# A minibinder against a Streptomyces ANTAR domain-containing protein

The target was an ANTAR domain-containing protein from an unclassified Streptomyces.

Target sequence: MQPDACEPQSAPDATEASEAQAALETEIARLRDSMGARAGIDQAVGVILTMGRMTPAEAWDVLREVSMRTDVTVRQVARQLVEYARSGELPRPVRDELERQVMRRGPDGR

Starting binder sequence: MKEIKKRAKEFIEEAEKAKKKYPENAEDFEELKKIGEKILKLAEKGGDAEVLFRPLQKIEKLFKNLINYIKSLQN

Predicted structure:
């Protein structure tokens, strides 16, 4: 009646050292992913800063708006922008929206 | 085992120094420090050194990579 009691029980995987290592490895992997995503976003903000005269906060707003309007995650937009800086290639949906958002901020002041 | 404890203690100290030196990244250094503290605590309990060596290497690599990244932005 409890046939799916495939709970991770016991014997060989129950060693405290093995379980502690697995927990540490999971925590480390999450930290690495978080750090990498932030670094990528920082780099993408830098790319946007070269495209127009704006503050870092405004460049972050550009990144966020592009993400929202294209339905592509901020992390993915950032990755594409870093590749764009290297290669000149940017997928059209993101490129079109990026240009629109930069234009809205660039010549507005004067 | 004694080497693991020594390296973990040194890592924790270096992470705390970096947290103070680079306040914009303090949260990342604090998380690295906390993992180092967990490794040290497990090593002090007499855990298997080979089980702890790999996690220690990984946080040392993450720490070095973060430092290099920060320096590339500030210089």
């Amino acid at each position: 009646m409890q046939p799916d009691a495939c709970e991770p029980q016991s014997a060989p995987d129950a060693t405290e050292a093995s379980e502690a290592q697995a927990a540490l490895e999971t925590e480390i992997a999450r930290l690495r992913d978080s750090m990498g995503a932030r670094a990528g976003i920082d780099q993408a903000v830098g790319v946007i800063l070269t495209m127009g005269r704006m503050t870092p906060a405004e460049a972050w707003d550009v990144l966020r708006e592009v993400s929202m309007r294209t339905d592509v995650t901020v992390r993915q937009v950032a990755r594409q922008l870093v590749e764009y800086a290297r290669s000149g290639e940017l997928p059209r949906p993101v490129r079109d929206e990026l240009e629109r958002q930069v234009m809205r901020r660039g010549p507005d002041g004067r | 085992m004694k080497e693991i404890k020594k390296r973990a203690k040194e890592f924790i100290e270096e992470a705390e120094k970096a947290k103070k030196k680079y306040p914009e990244n303090a949260e990342d250094f604090e998380e690295l420090k906390k993992i180092g503290e967990k490794i040290l605590k497990l090593a002090e309990k007499g855990g298997d050194a080979e089980v702890l060596f790999r996690p220690l290497q990984k946080i040392e690599k993450l720490f070095k990579n973060l430092i290099n990244y920060i320096k590339s932005l500030q210089n």

Every structure and effect on binding here is a computed prediction, presumably a reasonable guess, and none was measured.

## Around target L31 and R32

With E31A swapped into helix 2, the binder was predicted to bind much like the starting design, which served as the baseline. The glutamate had rested against target L31, and alanine kept that contact, although binder V51 lost touch with target A17. The acidic group appeared to contribute little. The swap was not kept.

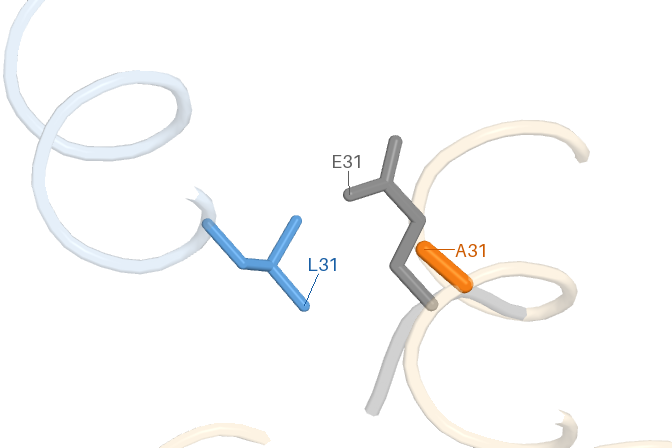
E31A beside target L31, with the old side chain in gray, the new one in orange and the target in blue. These views use one predicted model apiece and draw its polar contacts as dashes; the discussion ignores those that don't recur across predictions.

The next design modeled D48E+L62V, which appeared to leave binding unaffected. Binder position 48, in a loop, made no steady target contact with either acid. On helix 3, L62 had lain against target R32, and valine met both R32 and M35. A smaller hydrophobic side chain seemed adequate there, and the baseline stayed as it was.

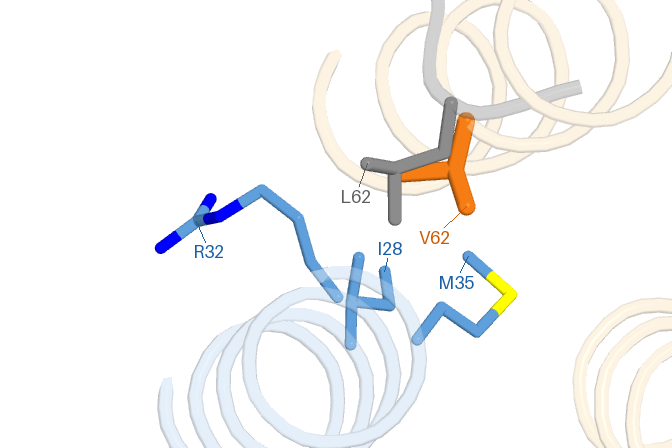
L62V with target I28, R32 and M35.

## Helix 3, opposite target D42 and L24

The predicted outcome of Y69H was a gain in binding. Near the end of helix 3, the tyrosine had packed against target A39 and hydrogen-bonded to the A39 backbone and to D42. Histidine gave up the backbone bond, kept the other contacts and also packed against D42. Elsewhere, binder L73 reached target D42, while binder P55 lost target Q21. The shorter polar ring may have let this end of the helix settle closer to the aspartate. Y69H entered the baseline.

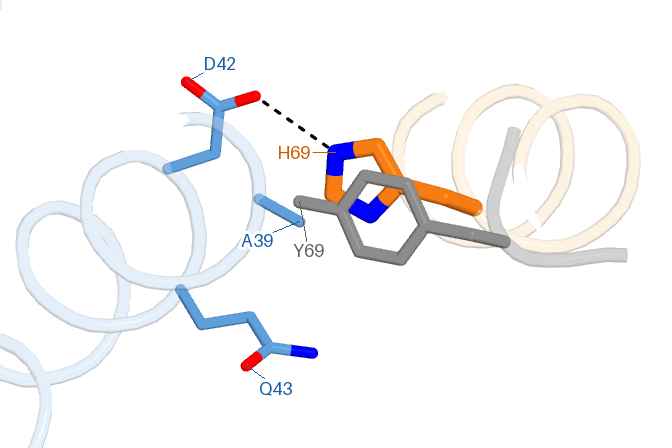
Y69H with target A39, D42 and Q43.

In the P55L mutant, predicted binding was preserved. The helix 3 proline had touched only target L24, whereas leucine covered L24, E25 and I28. Binder L42 and L52 picked up target Q21, and binder D48 gained a backbone hydrogen bond to it, but binder K58 stopped packing against target E25. Leucine generally suits a helix better than proline, yet neither that nor the wider contact brought a clear benefit. The baseline kept P55.

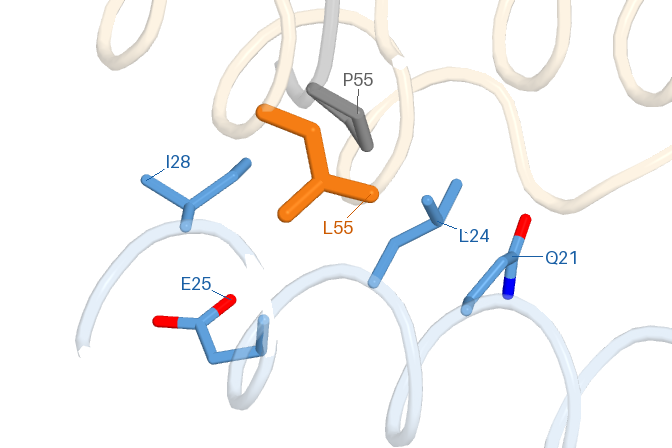
P55L among target Q21, L24, E25 and I28.

## Helices 2 and 3 along the target helix

Predicted engagement of the target intensified with D28F+P55L. On helix 2, D28 had touched target M35 and formed a salt bridge with R38. Phenylalanine traded that charge pair for a broad contact across target L31, S34, M35 and R38. Binder L55 again covered target L24, E25 and I28, and binder K58 again lost its packing against E25.

Since P55L alone had made no clear difference, the gain probably came from the ring covering this largely nonpolar patch, though it may have needed the leucine as well. Both swaps joined Y69H in the baseline.

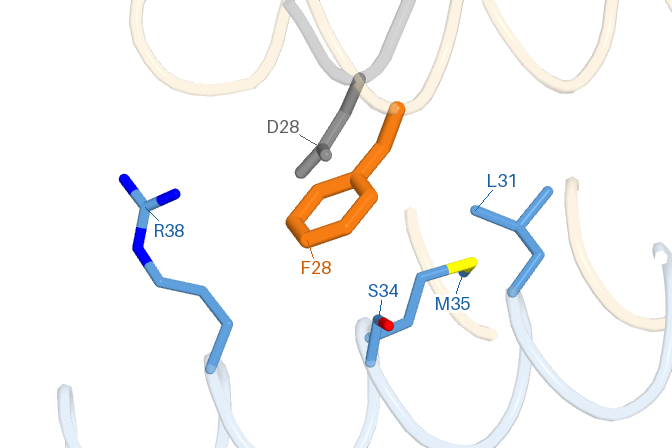
D28F with target L31, S34, M35 and R38.

Swapping in I35K+L73E left a design expected to bind about as well as the baseline. Binder I35 had lain against target E27 and I28. Lysine retained both, reached L24 and added a salt bridge to E27. At binder position 73, a leucine touching target D42 became a glutamate close to that like charge, and binder K58 lost contact with target I28. The attraction and repulsion may have canceled, but neither swap was tested alone. Neither was carried forward.

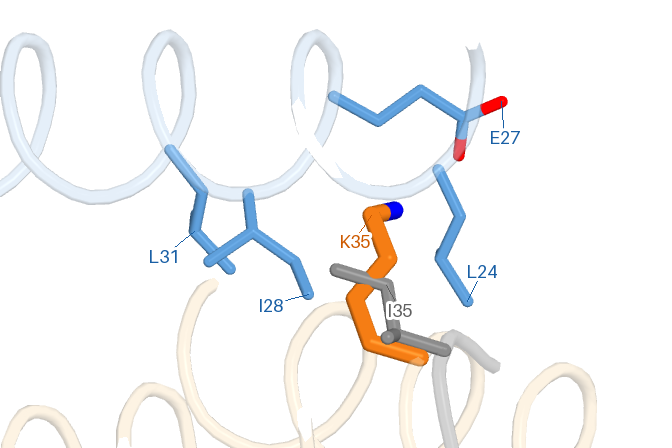
I35K with target L24, E27, I28 and L31.

When L55I was modeled, it appeared to have no real effect on binding. Isoleucine held on to target L24 and E25 but exchanged I28 for Q21. The position seemed indifferent to where the side chain branched, and L55 stayed.

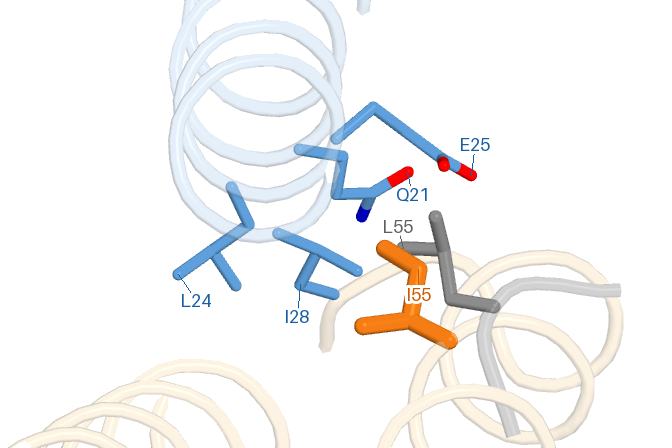
L55I with target Q21, L24, E25 and I28.

The computed outcome of F28Y was no real change in binding. Tyrosine covered target L31, S34, M35 and R38 as phenylalanine had, and added hydrogen bonds to the side chain and backbone of S34. Those bonds may only have repaid the cost of taking the hydroxyl out of water. The baseline retained F28.

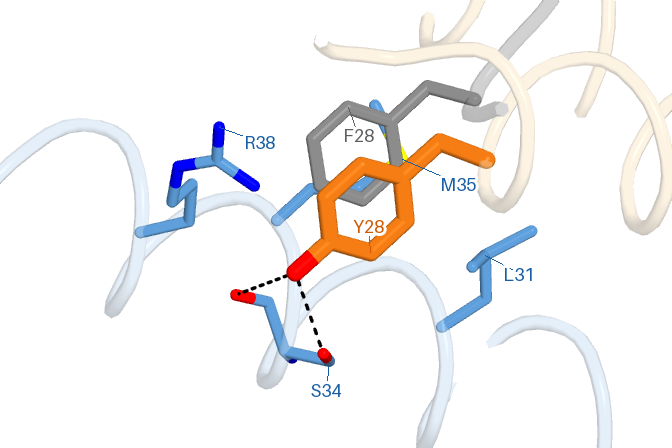
F28Y alongside target L31, S34, M35 and R38.

For the I35V mutant, modeled binding held steady. Though smaller, valine kept the isoleucine's contacts with target E27 and I28 and also touched L24. This part of helix 2 apparently did not need the extra carbon, and the baseline was unchanged.

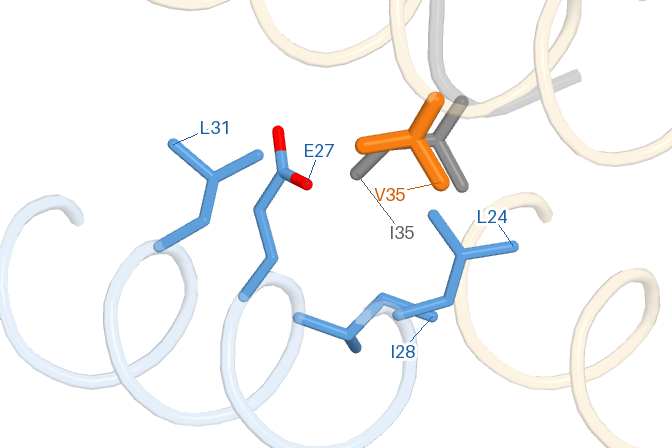
I35V near target L24, E27, I28 and L31.

## Target M35 and L31

Engagement of the target by the L66K variant waned sharply in the prediction. On helix 3, L66 had rested against target M35. Lysine still touched the methionine, but binder F28 lost its contacts with target S34 and R38. A likely explanation was that a charged group fitted poorly into this hydrophobic cluster and disturbed the ring that shared M35 with it. L66 was retained.

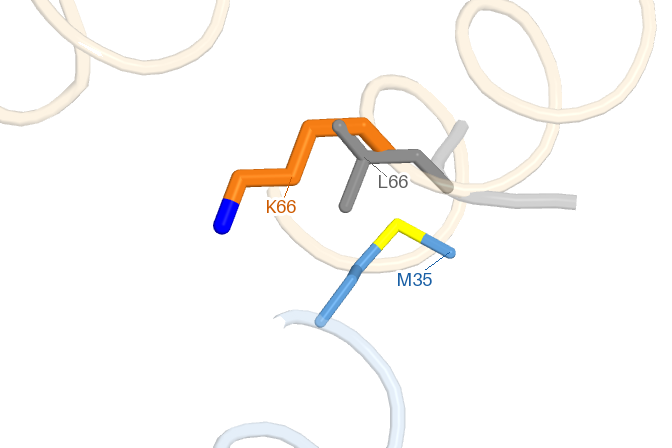
L66K beside target M35.

With E31F swapped in, the binder ended up level with the baseline in predicted binding. Phenylalanine lay against target L31, as glutamate had, and found no further partner. Acidic, small and aromatic side chains had all behaved alike at binder position 31, suggesting that it asked for no particular chemistry. E31 stayed.

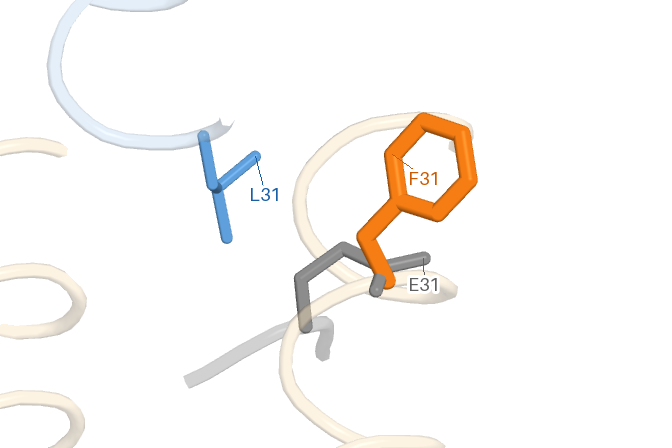
E31F beside target L31.

## The binding face of helix 3

The next design modeled L55H, and binding appeared unaffected. Histidine preserved the leucine's contacts with target L24, E25 and I28 and added a hydrogen bond to the backbone of target Q21. As with F28Y, a new bond on top of similar packing seemed to offer little. The swap was set aside.

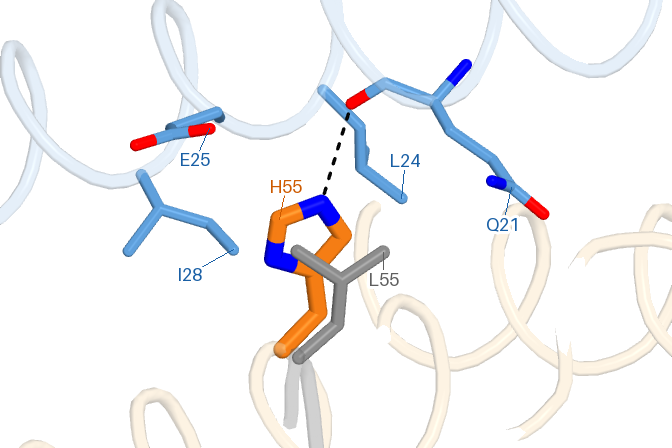
L55H among target Q21, L24, E25 and I28.

The predicted outcome of H69L was a loss of binding. In the baseline, histidine lay against target A39 and D42, while leucine reached only A39. A purely nonpolar side chain was presumably a poor partner for the charged aspartate, which histidine could meet with its polar ring. The baseline kept H69.

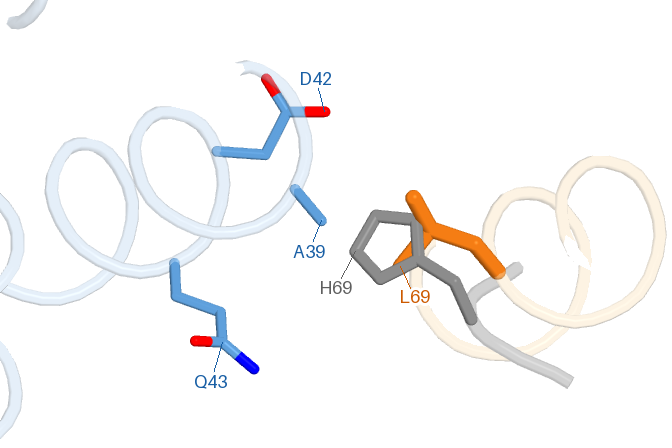
H69L with target A39, D42 and Q43.

In the L62Q mutant, computed binding was maintained. Leucine had touched target R32 and M35. Glutamine kept R32, let go of M35 and hydrogen-bonded to the backbone of target I28. The polar bond may have offset the lost packing, and the baseline did not change.

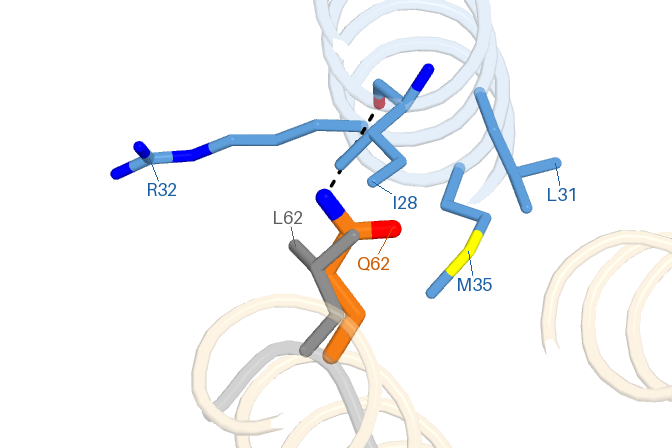
L62Q with target I28, L31, R32 and M35.

## The loops and helix 2

Modeled engagement of the target persisted essentially unchanged with D48N. Aspartate and asparagine each only grazed target Q21 from the loop, so removing the charge probably had little to act on. D48 remained.

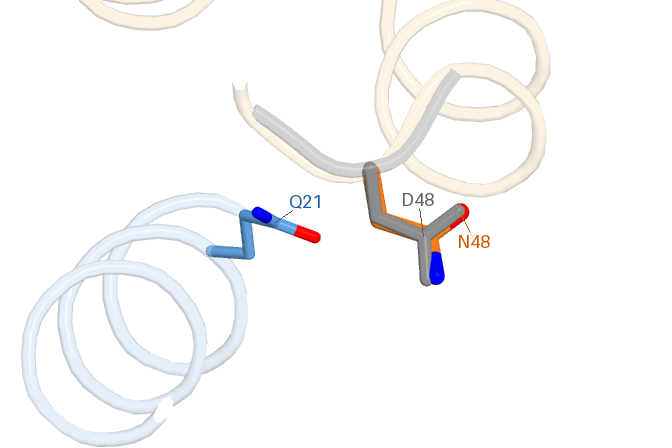
D48N near target Q21.

Swapping in K38G gave a binder predicted to perform about like the baseline. Lysine had packed against target L24 and formed a salt bridge with target E27. Glycine merely brushed L24, and binder E31 now sat close to the like charge of E27. The contacts did not explain why these losses were tolerated. The swap was not adopted.

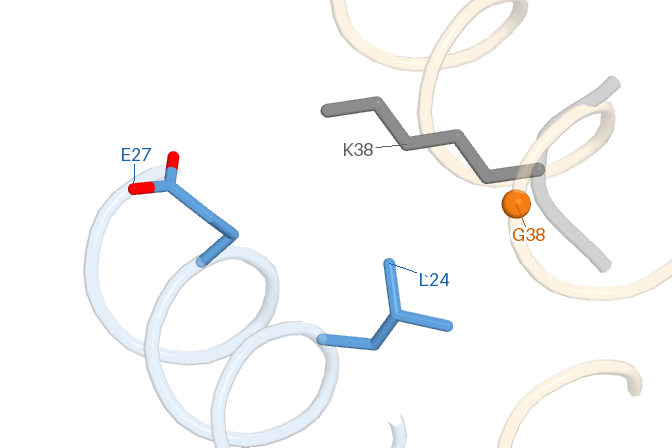
K38G with target L24 and E27.

## Around target R38 and D42

When N25F was modeled, it appeared to enhance binding. The loop asparagine had made no lasting contact with the target, whereas phenylalanine lay against target R38. An aromatic ring can cover an arginine's aliphatic stem or stack on its flat charged group, so F25 plausibly extended the surface that binder F28 already offered to R38. N25F was added to the baseline.

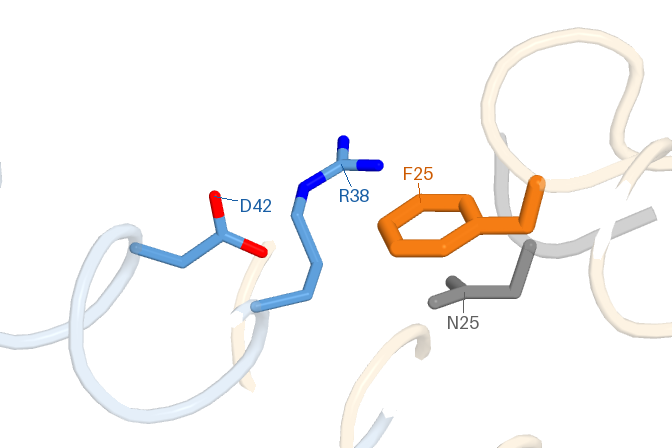
N25F with target R38 and D42.

The outcome of H69F was a predicted loss of binding. In this baseline, histidine packed against target A39 and D42 and hydrogen-bonded to D42. Phenylalanine kept the packing and even reached target Q43, but could not form the bond. Tyrosine had bonded to D42 without packing against it, and leucine had done neither. Histidine's advantage may have been its ability to do both, although its bond did not appear in every model. H69 stayed.

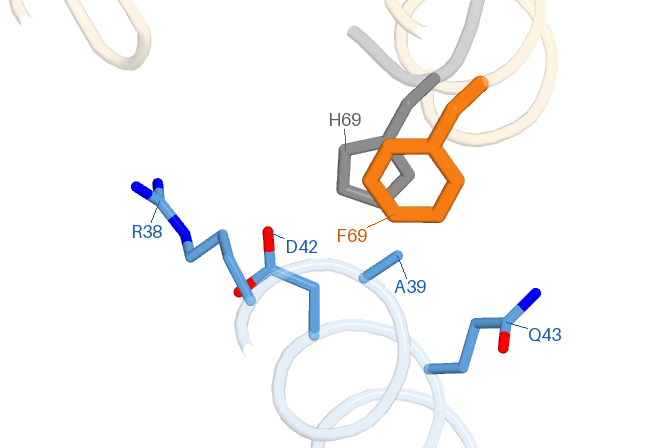
H69F with target R38, A39, D42 and Q43.

Predicted engagement of the target waned in the F28W variant. Tryptophan touched target L31, S34, M35 and R38, just as phenylalanine had, but the backbone hydrogen bond between binder E24 and target R38 disappeared. Since tyrosine had been tolerated, the bulkier double ring may have crowded R38 or the neighboring binder loop. The baseline retained F28.

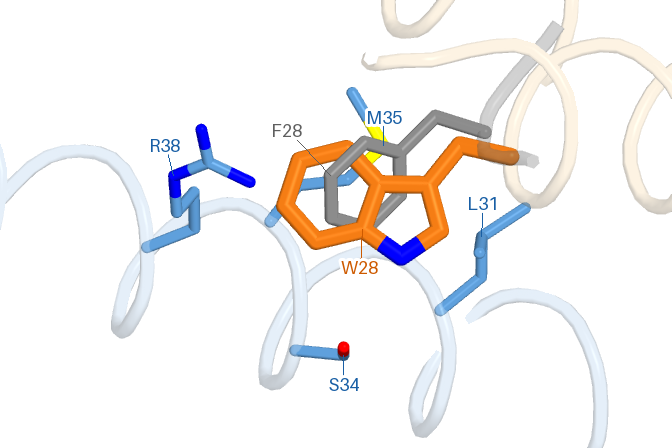
F28W with target L31, S34, M35 and R38.

## The whole interface

The best design overall carried N25F+D28F+P55L+Y69H. It was predicted to bind far better than the starting design, and its interface was modeled with confidence.

Final binder sequence: MKEIKKRAKEFIEEAEKAKKKYPEFAEFFEELKKIGEKILKLAEKGGDAEVLFRLLQKIEKLFKNLINHIKSLQN

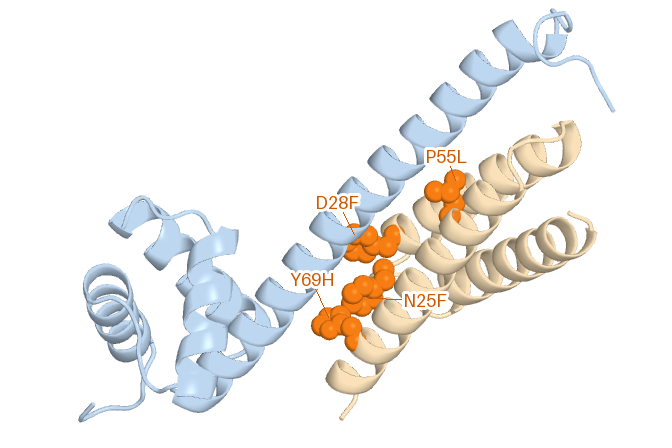
The final complex, with the target in pale blue, the binder in pale orange and the side chains that differ from the start as orange spheres.

The predictions favored a binder that laid helices 2 and 3 along the hydrophobic stripe of target L24, I28, L31 and M35. Binder F28, L32, I35, L55, I59, L62 and L66 covered that stripe, flanked by salt bridges from binder K38 to target E27 and from binder K58 to target E25.

The clearest preferences lay opposite the stretch from target L31 to D42. The models favored a single aromatic ring, phenylalanine or tyrosine, at binder position 28, and a phenylalanine at loop position 25 to meet target R38. They also favored a hydrophobic leucine at position 66 against target M35, and a compact, polar histidine at position 69 against target D42. Binder positions 31, 35, 38, 48, 55 and 62 tolerated the swaps tried, and extra hydrogen bonds from positions 28, 55 and 62 brought no clear predicted gain.

The choices to avoid, as far as the predictions went, were tryptophan at binder position 28, nonpolar leucine or phenylalanine at 69 and, above all, a charged lysine at 66.